# Varying a nanobody against a resolvase N-terminal domain

The target is the N-terminal domain of a resolvase from Pseudomonadota: MANQRIGYVRVSSLNQNPERQLDGIKLDKVFTDKASARNTNRPQLQAALNHIRSGDTLIVHSMDRLARNVEDMVKLVREMNDRGVSVNSLRRI

The starting binder is a nanobody of 125 residues: QVQLVESGGGVVQTGDSLMLSCTVSGHTGSINDMGWFRQTPRKQREFVAAIRTSDGSTIYGNSVKGRFTVSRDNAKNMVYLRMNSLKPEDTAVYFCAVGLGGLYGDDWEKYVLYWGQGTQVTVSS

Computed backbone of the complex, before any changes:
């Protein structure tokens, strides 16, 4: 398989424009979670992580889409690196 | 597995220059900042300098500003620290570090993904 560009989007159900988070970015597949005050689960992030293979790139708008805190963010990025996956964020930290 | 290996440390005299190198191996596609920290036995680890992957911008700790220069070679996957006008106060173990960003300020260690093993720099009077 060619190295894929996989998008992950996490949006509020209230007033988000999800198609614009990664607008203009070439993506092979997109996984989307809806956030709410009661639901902190990221089932579509897990689906994305199960889909991704070595050589793929995971693309998010900002790193806070991937984790609740810096420690989990760092852990996830280390895991992706160990798998040979690049994590790209459009917004700098 | 990402590994950082520092080189170039040694014993020098006050006023000398020294260049440290750090080779970054392994998968690096998620690294946003590369930098240098230093540690003495009696003090907390101190931020020295960092260079941002995205735009090449640099930032320096106040004690080294004007004397040290951080740079990198993307083709060789290396980061460098040129140290001029060395003082005895610069004596420390110097660590290469790479991370997500924010390698400066009070919380800089939280953003580090990988640390090198360190190289000793000793500046004699």

Residues are numbered sequentially along each chain, with no antibody numbering scheme. All structures and outcomes here are computed rather than measured, with the effect of each change inferred from a prediction of the complex.

The site centers on a target helix carrying the hydrophobic V70, M73, V74 and V77, followed by the polar R78, N81 and D82. A short loop leads into the strand at S86 to N88, and R92 and I93 end the chain. In the starting model, the binder's CDR3 covers the helix and I93, CDR1 meets N81 and the strand, and CDR2 faces R92. Each trial is made from, and compared with, the best design so far, called the working design.

## CDR3 at the target's tail, CDR1 at its strand

Trial 1 makes the CDR3 replacements G102->P and W108->I, and predicted affinity rises. Glycine 102 has no steady contact, whereas proline rests against the target's I93. Its ring offers nonpolar surface and may also stiffen the loop. Position 108 makes no lasting contact with either side chain. In CDR1, H27 and S30 gain backbone hydrogen bonds to the target's N81, while a few contacts elsewhere lapse. Neither replacement is tested alone, and both enter the working design.

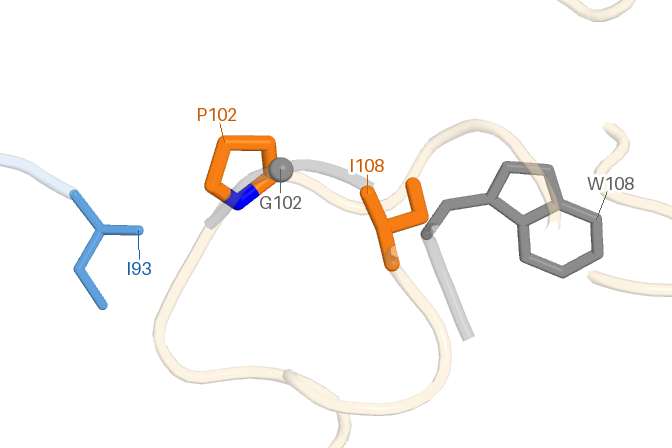
G102->P and W108->I with the target's I93, showing old side chains in gray, new ones in orange and target residues in blue. Each close-up shows one of several predicted models, with close polar atoms joined by dashes; the text goes by what most predictions agree on, which may be fewer bonds.

Trial 2 pairs H27->T in CDR1 with D107->N in CDR3, and the modelled interaction gets stronger. The histidine is hydrogen-bonded to the target's N81 and S86, while the smaller threonine simply lies against G84, V85 and S86. The binder's S30 leaves N81 and bonds along the target's V87 to S89, an exchange that may compensate. Position 107 has no stable partner before or after. Both replacements are carried forward.

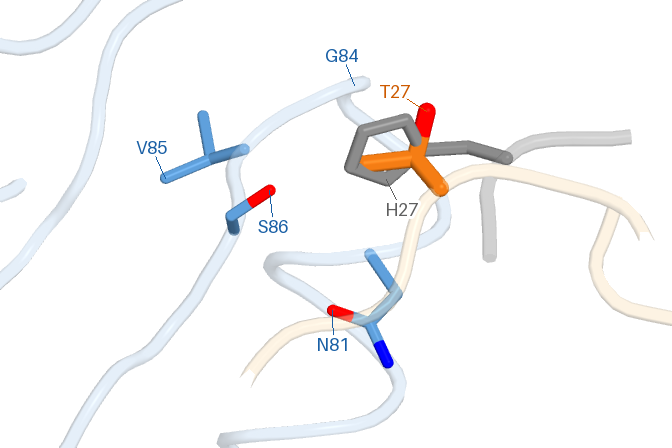
H27->T beside the target's N81, G84, V85 and S86.

Trial 3 combines T27->H with G56->D in CDR2, and predicted affinity falls. Histidine recovers its bonds to the target's N81 and S86, and the binder's S30 returns to N81 at the expense of bonds farther along the strand. Position 56 stays without a steady contact. Aspartate might strain a turn that suits glycine, but the contacts do not settle the cause. The working design is unchanged.

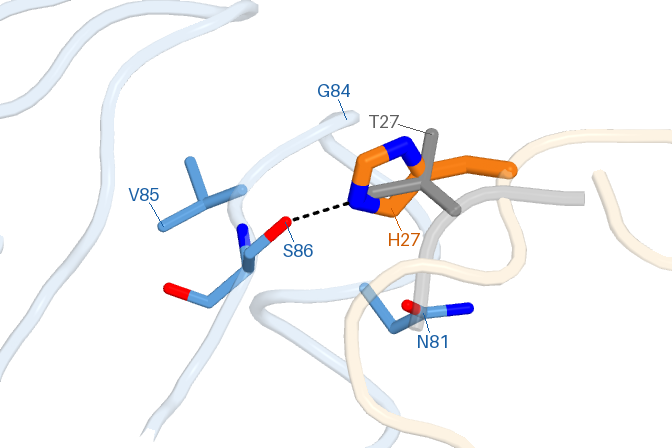
T27->H among the target's N81, G84, V85 and S86.

Trial 4 tries T27->H with D33->A, both in CDR1, and yields a better predicted binder. H27 and S30 again bond to the target's N81, and position 33 has no persistent contact either way. Since trials 3 and 4 share the histidine, their opposite outcomes point to the accompanying replacements, which may act through loop shape or charge. The working design takes on A33 and returns to H27.

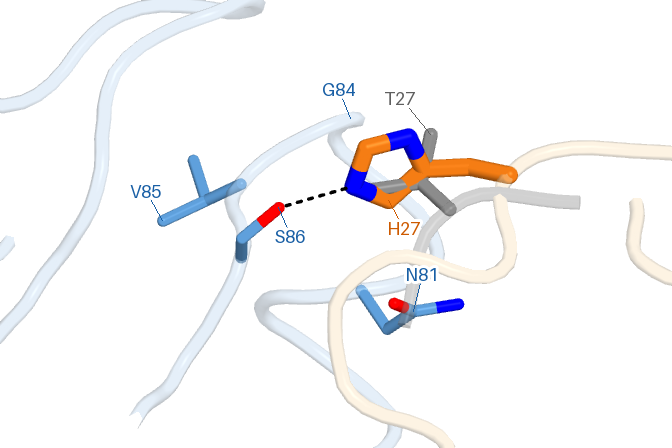
T27->H with the target's N81, G84, V85 and S86 around it.

## CDR3 along the helix

In trial 5, P102->T and L113->V are predicted to impair binding greatly. Threonine only grazes the target's I93, where proline sits firmly. Leucine 113 spans the target's V77 and R78, but the shorter valine keeps only R78. The binder also loses the salt bridge from D55 to the target's R92 and the contact from L100 to M73. Weaker nonpolar contact at both positions may loosen the whole interface. The pair is dropped.

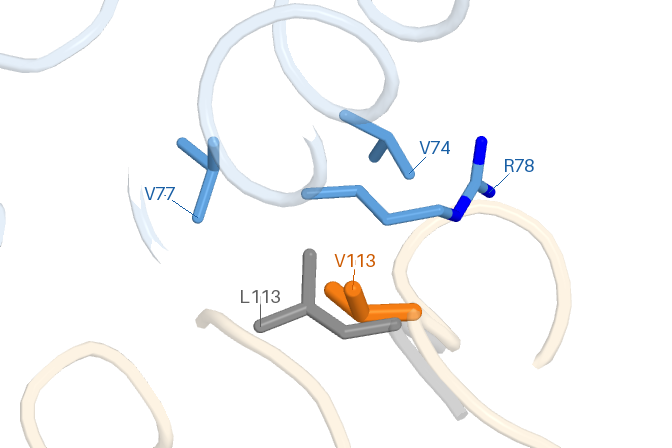
L113->V facing the target's V74, V77 and R78.

With G29->R in CDR1 and Y111->D in CDR3, trial 6 gives a far poorer predicted binder. The model cannot place this variant reliably, so only the old contacts offer clues. Y111 covers the target's V70, M73 and I93, a greasy surface ill suited to a short, charged aspartate. G29 skims the target's N81, S86 and N88, where arginine may lack room. Neither replacement is kept.

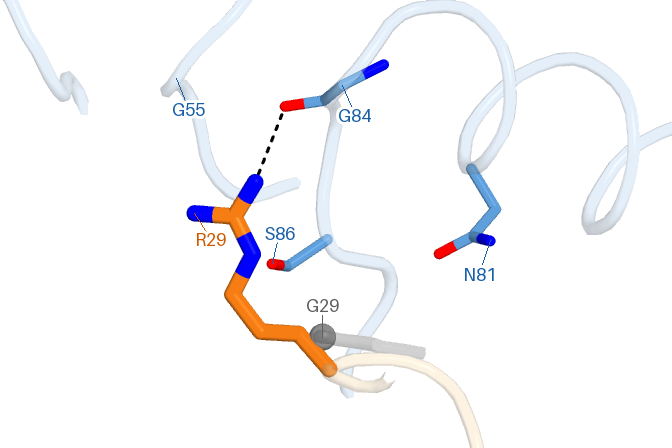
G29->R near the target's G55, N81, G84 and S86.

Trial 7 introduces S54->E in CDR2 and L100->N in CDR3, and predicted affinity drops steeply. No dependable binding arrangement emerges. S54 merely brushes the target's R92, but L100 nestles among M73, V77 and I93. An amide there would shed water without finding good hydrogen-bond partners, which makes asparagine the likelier cause. The working design stands.

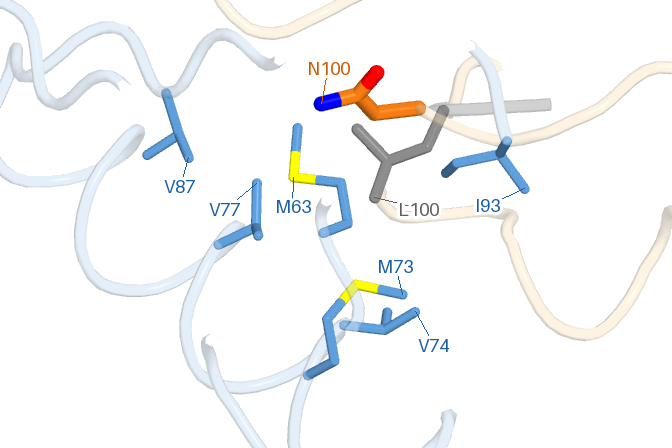
L100->N, laid onto the earlier design's pose, with the target's M63, M73, V74, V77, V87 and I93.

Trial 8 changes neighbors in CDR3, V112->A and L113->R, and the modelled interaction gets much weaker. The variant's position on the target is uncertain. In the working design, both residues hydrogen-bond to the target's R78 through their backbones, which alanine and arginine could in principle still do. Arginine, however, would bring a positive charge beside R78 and replace the leucine that covers V77. Both replacements are discarded.

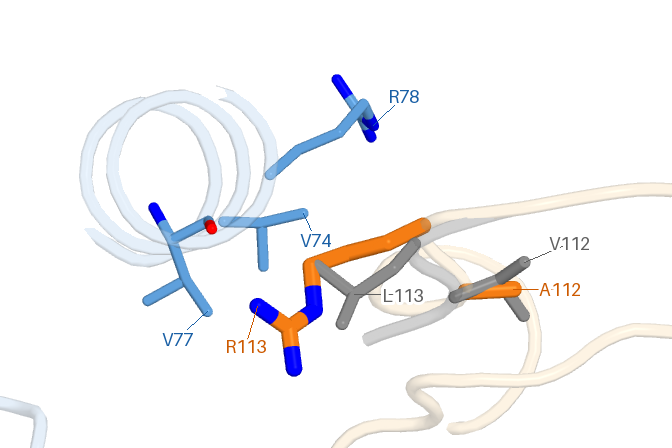
L113->R and V112->A, laid onto the earlier design's pose, by the target's V74, V77 and R78.

## The rim of the interface

Trial 9 makes S30->G in CDR1 and Y114->F in CDR3, a pair predicted to impair binding severely. The model finds no convincing placement. Each replacement removes a hydroxyl: S30 bonds to the target's N81 and the backbone of V85 and V87, while Y114 bonds to N81 and D82. These small groups plausibly anchor both loops at the end of the helix, though their shares cannot be separated. Serine and tyrosine stay.

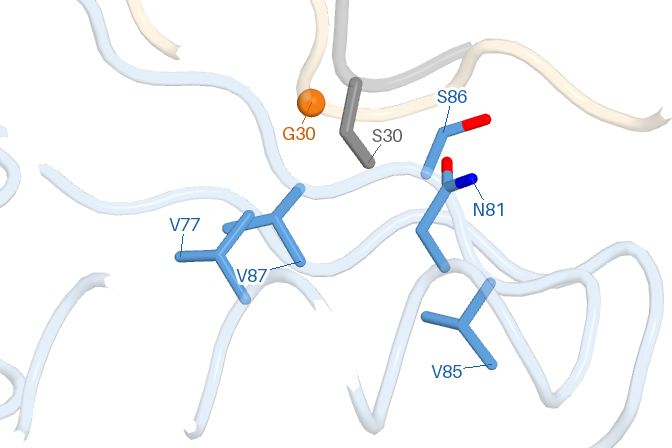
S30->G, laid onto the earlier design's pose, with the target's V77, N81, V85, S86 and V87.

Trial 10 brings P102->A and K110->N into CDR3, and predicted affinity is about the same. Alanine still meets the target's I93, so a small nonpolar side chain seems sufficient there. Asparagine only skims the target's V70 and V74, where lysine leans on V70, suggesting that this contact is dispensable. With no clear gain, the working design keeps P102 and K110.

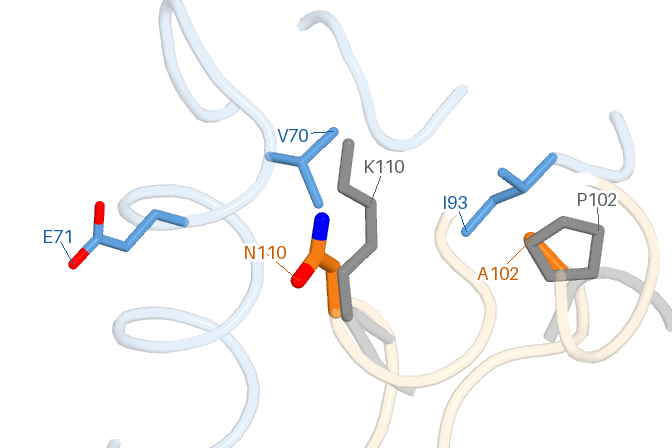
K110->N and P102->A alongside the target's V70, E71 and I93.

In trial 11, G29->Q in CDR1 and R52->Y in CDR2 make the modelled interaction far weaker. Glutamine touches the target's N81, S86 and N88 as lightly as glycine does, but the adjacent S30 loses bonds to N81 and V85. Tyrosine keeps arginine's contact with the target's R92 and removes a pairing of like charges, which might seem helpful. A disturbed CDR1 backbone is one possible explanation, though tyrosine could contribute. The variant is set aside.

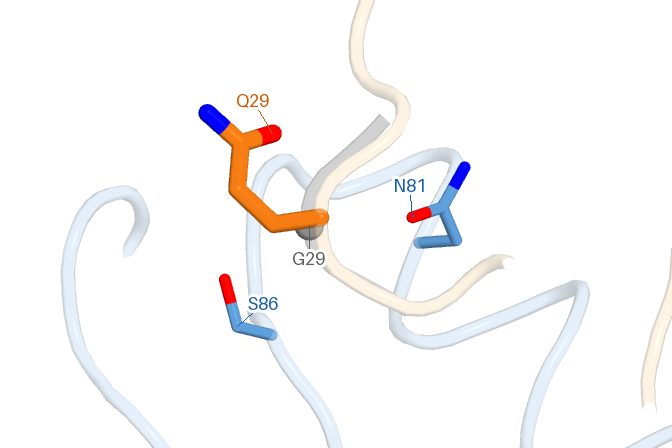
G29->Q next to the target's N81 and S86.

Trial 12 tests S54->G in CDR2 with N107->E in CDR3, leaving predicted binding essentially unchanged. Glycine gives up a faint contact with the target's R92, and position 107 remains without a partner. Both sites appear tolerant. The return of a negative charge at 107 also cautions against crediting trial 2 to its removal. Neither replacement is adopted.

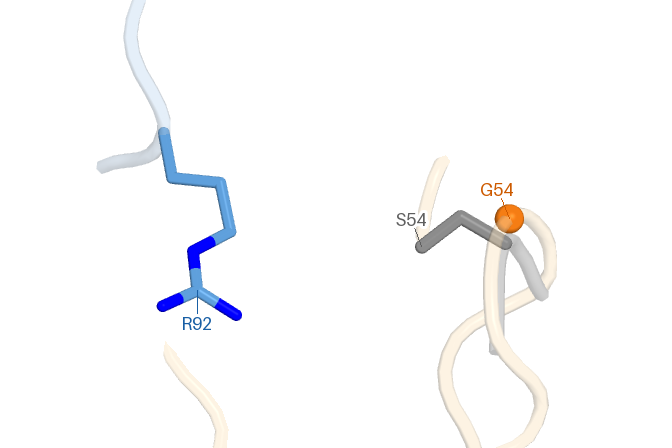
S54->G near the target's R92.

## The hydrophobic patch and R92

Trial 13 combines R52->N in CDR2 with Y111->V in CDR3, and the result is a poorer predicted binder. Asparagine hardly reaches the target's R92. Valine only brushes V70 and V74, where the tyrosine ring extends across the target's V70, M73 and I93. Being hydrophobic may not be enough at 111 without the reach of a large side chain, although both replacements lose contact. The working design is retained.

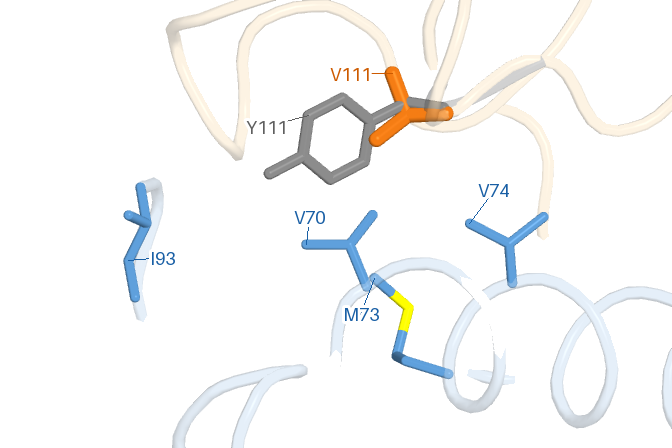
Y111->V opposite the target's V70, M73, V74 and I93.

Under trial 14's R52->H and L100->F, predicted affinity falls. Histidine still lies against the target's R92. Phenylalanine keeps the target's M73 and V77 and reaches M63 and V74, but lets go of I93. A broader contact need not be a better fit: the ring may suit this hollow less well than leucine, or the cost may lie at 52. Neither is carried forward.

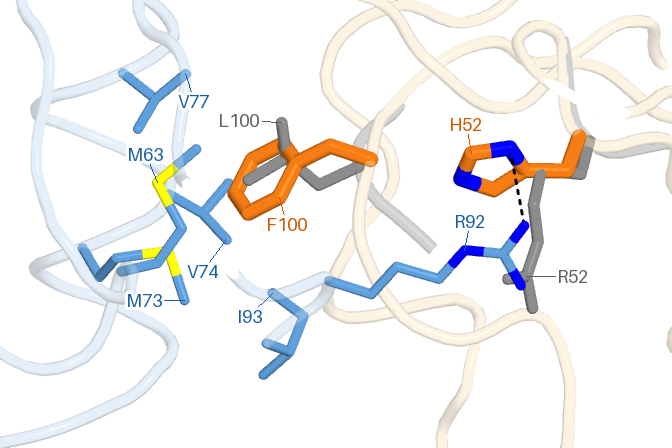
L100->F and R52->H with the target's M63, M73, V74, V77, R92 and I93.

Trial 15 makes L100->R and G101->A in CDR3, and the modelled interaction weakens drastically. No trustworthy complex is predicted. Arginine would push a charge into the leucine's place among the target's M73, V77 and I93, echoing the polar replacement in trial 7. G101 has only a glancing contact with I93, but alanine could restrict the loop's backbone. Both original residues remain.

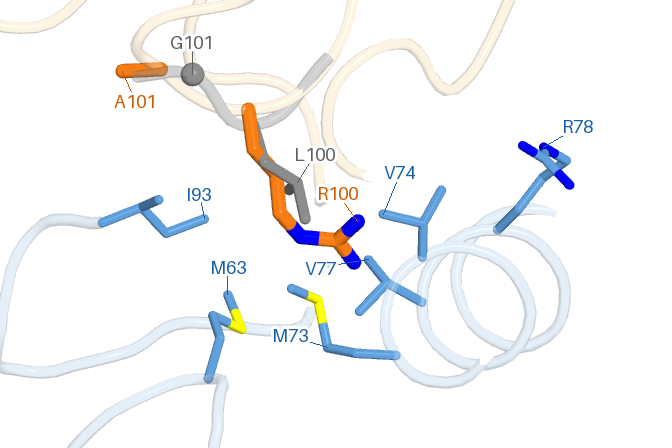
L100->R and G101->A, laid onto the earlier design's pose, with the target's M63, M73, V74, V77, R78 and I93.

## Around R78, N81 and the strand

Trial 16 pairs S54->R in CDR2 with L113->F in CDR3, and predicted affinity falls sharply. The nanobody shifts on the target, and neither new residue holds a steady contact. Leucine's hold on the target's V77 and R78 is gone, along with contacts made by the binder's H27, R52 and Y111. The ring may be too bulky for the helix surface, and the arginine may be repelled by the target's R92. The pair is rejected.

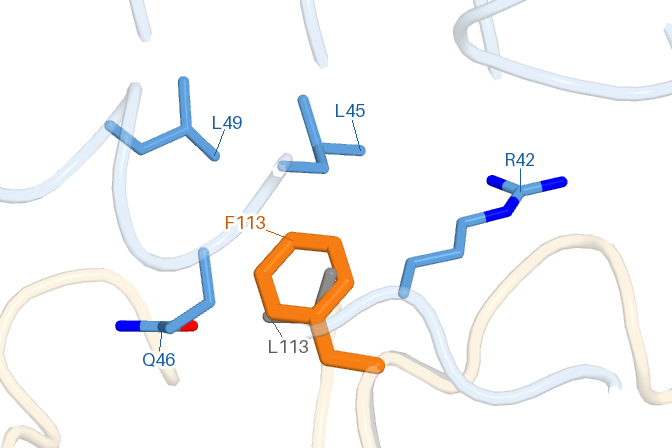
L113->F, with the old binder laid onto the new pose, and the target's R42, L45, Q46 and L49.

In trial 17, S30->P in CDR1 and R52->I in CDR2 produce a much poorer predicted binder. Its placement is too uncertain to read. Proline has neither serine's hydroxyl nor a backbone NH, so it could not reproduce the bonding around the target's N81, V85 and V87. Isoleucine also shortens the side chain that meets the target's R92. The working design does not change.

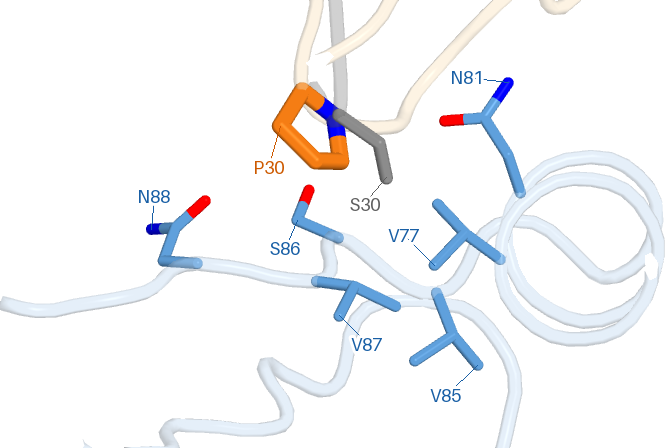
S30->P, laid onto the earlier design's pose, with the target's V77, N81, V85, S86, V87 and N88.

Trial 18 introduces G29->D in CDR1 and L113->Y in CDR3, which are predicted to impair binding heavily. The model settles on no reliable arrangement. Tyrosine may crowd the target's V77 and R78, where leucine fits, and aspartate adds charge and bulk beside the bonds made by the binder's S30. Either could be responsible, and neither is kept.

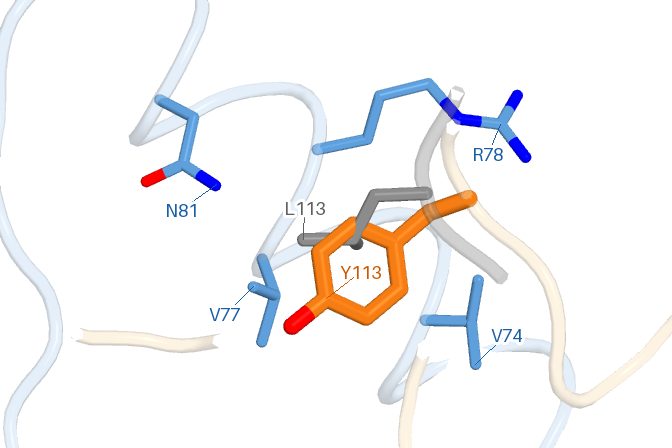
L113->Y by the target's V74, V77, R78 and N81.

Trial 19 makes Y111->F and L113->V in CDR3, and the modelled interaction gets far weaker. Phenylalanine keeps the target's V70 but loses M73 and I93, while valine trades V77 for V74. The binder's V112 loses its backbone bond to the target's R78, and S30 loses some of its contacts. Valine at 113 also appears in trial 5, which makes it a suspect, though it is never tested alone. The working design stays as it is.

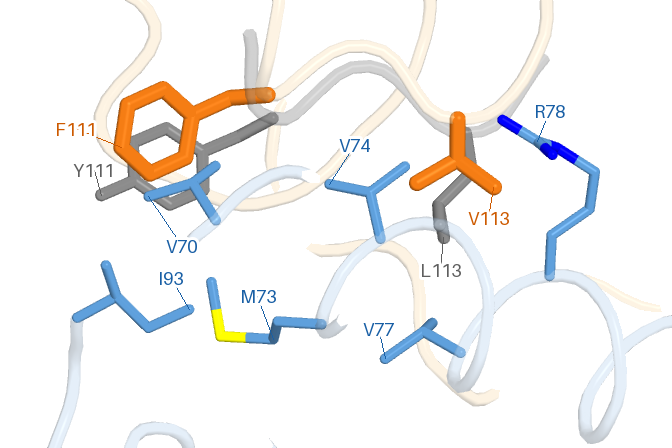
Y111->F and L113->V with the target's V70, M73, V74, V77, R78 and I93.

## The complete interface

The best design overall comes from trial 4: QVQLVESGGGVVQTGDSLMLSCTVSGHTGSINAMGWFRQTPRKQREFVAAIRTSDGSTIYGNSVKGRFTVSRDNAKNMVYLRMNSLKPEDTAVYFCAVGLGPLYGDNIEKYVLYWGQGTQVTVSS

It carries D33->A, G102->P, D107->N and W108->I. Its interface is modelled with confidence, and its predicted binding is far better than the start's. Of the new residues, only P102 steadily touches the target, so contacts explain just part of the gain.

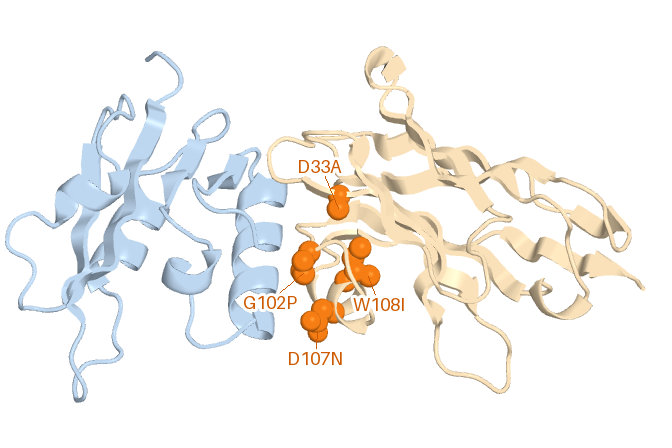
The whole final complex, with the target in pale blue, the binder in pale orange and the side chains that differ from the start as orange spheres.

What this target wants must be read from paired replacements, so each preference is an inference. Over the target's V70, M73, V77 and I93, the predictions favor well-fitted hydrophobic CDR3 side chains: leucine at 100 and 113, tyrosine at 111, and proline or alanine at 102. The binder's backbone at 112 and 113 bonds to the target's R78.

At the polar end, they favor the hydroxyls of the binder's S30 and Y114, which meet at the target's N81, and glycine at 29. Position 27 appears to accept histidine or threonine. Facing the target's R92, the binder's D55 forms a salt bridge, and no variant lacking R52 matches the working design, despite the like charges. The binder's positions 54, 107 and 110 tolerate some change.

The predictions argue against polar or charged side chains at 100, short ones at 111, and smaller, aromatic or charged substitutes for L113. They also discourage adding bulk at 29 or removing the hydroxyls that reach the target's N81.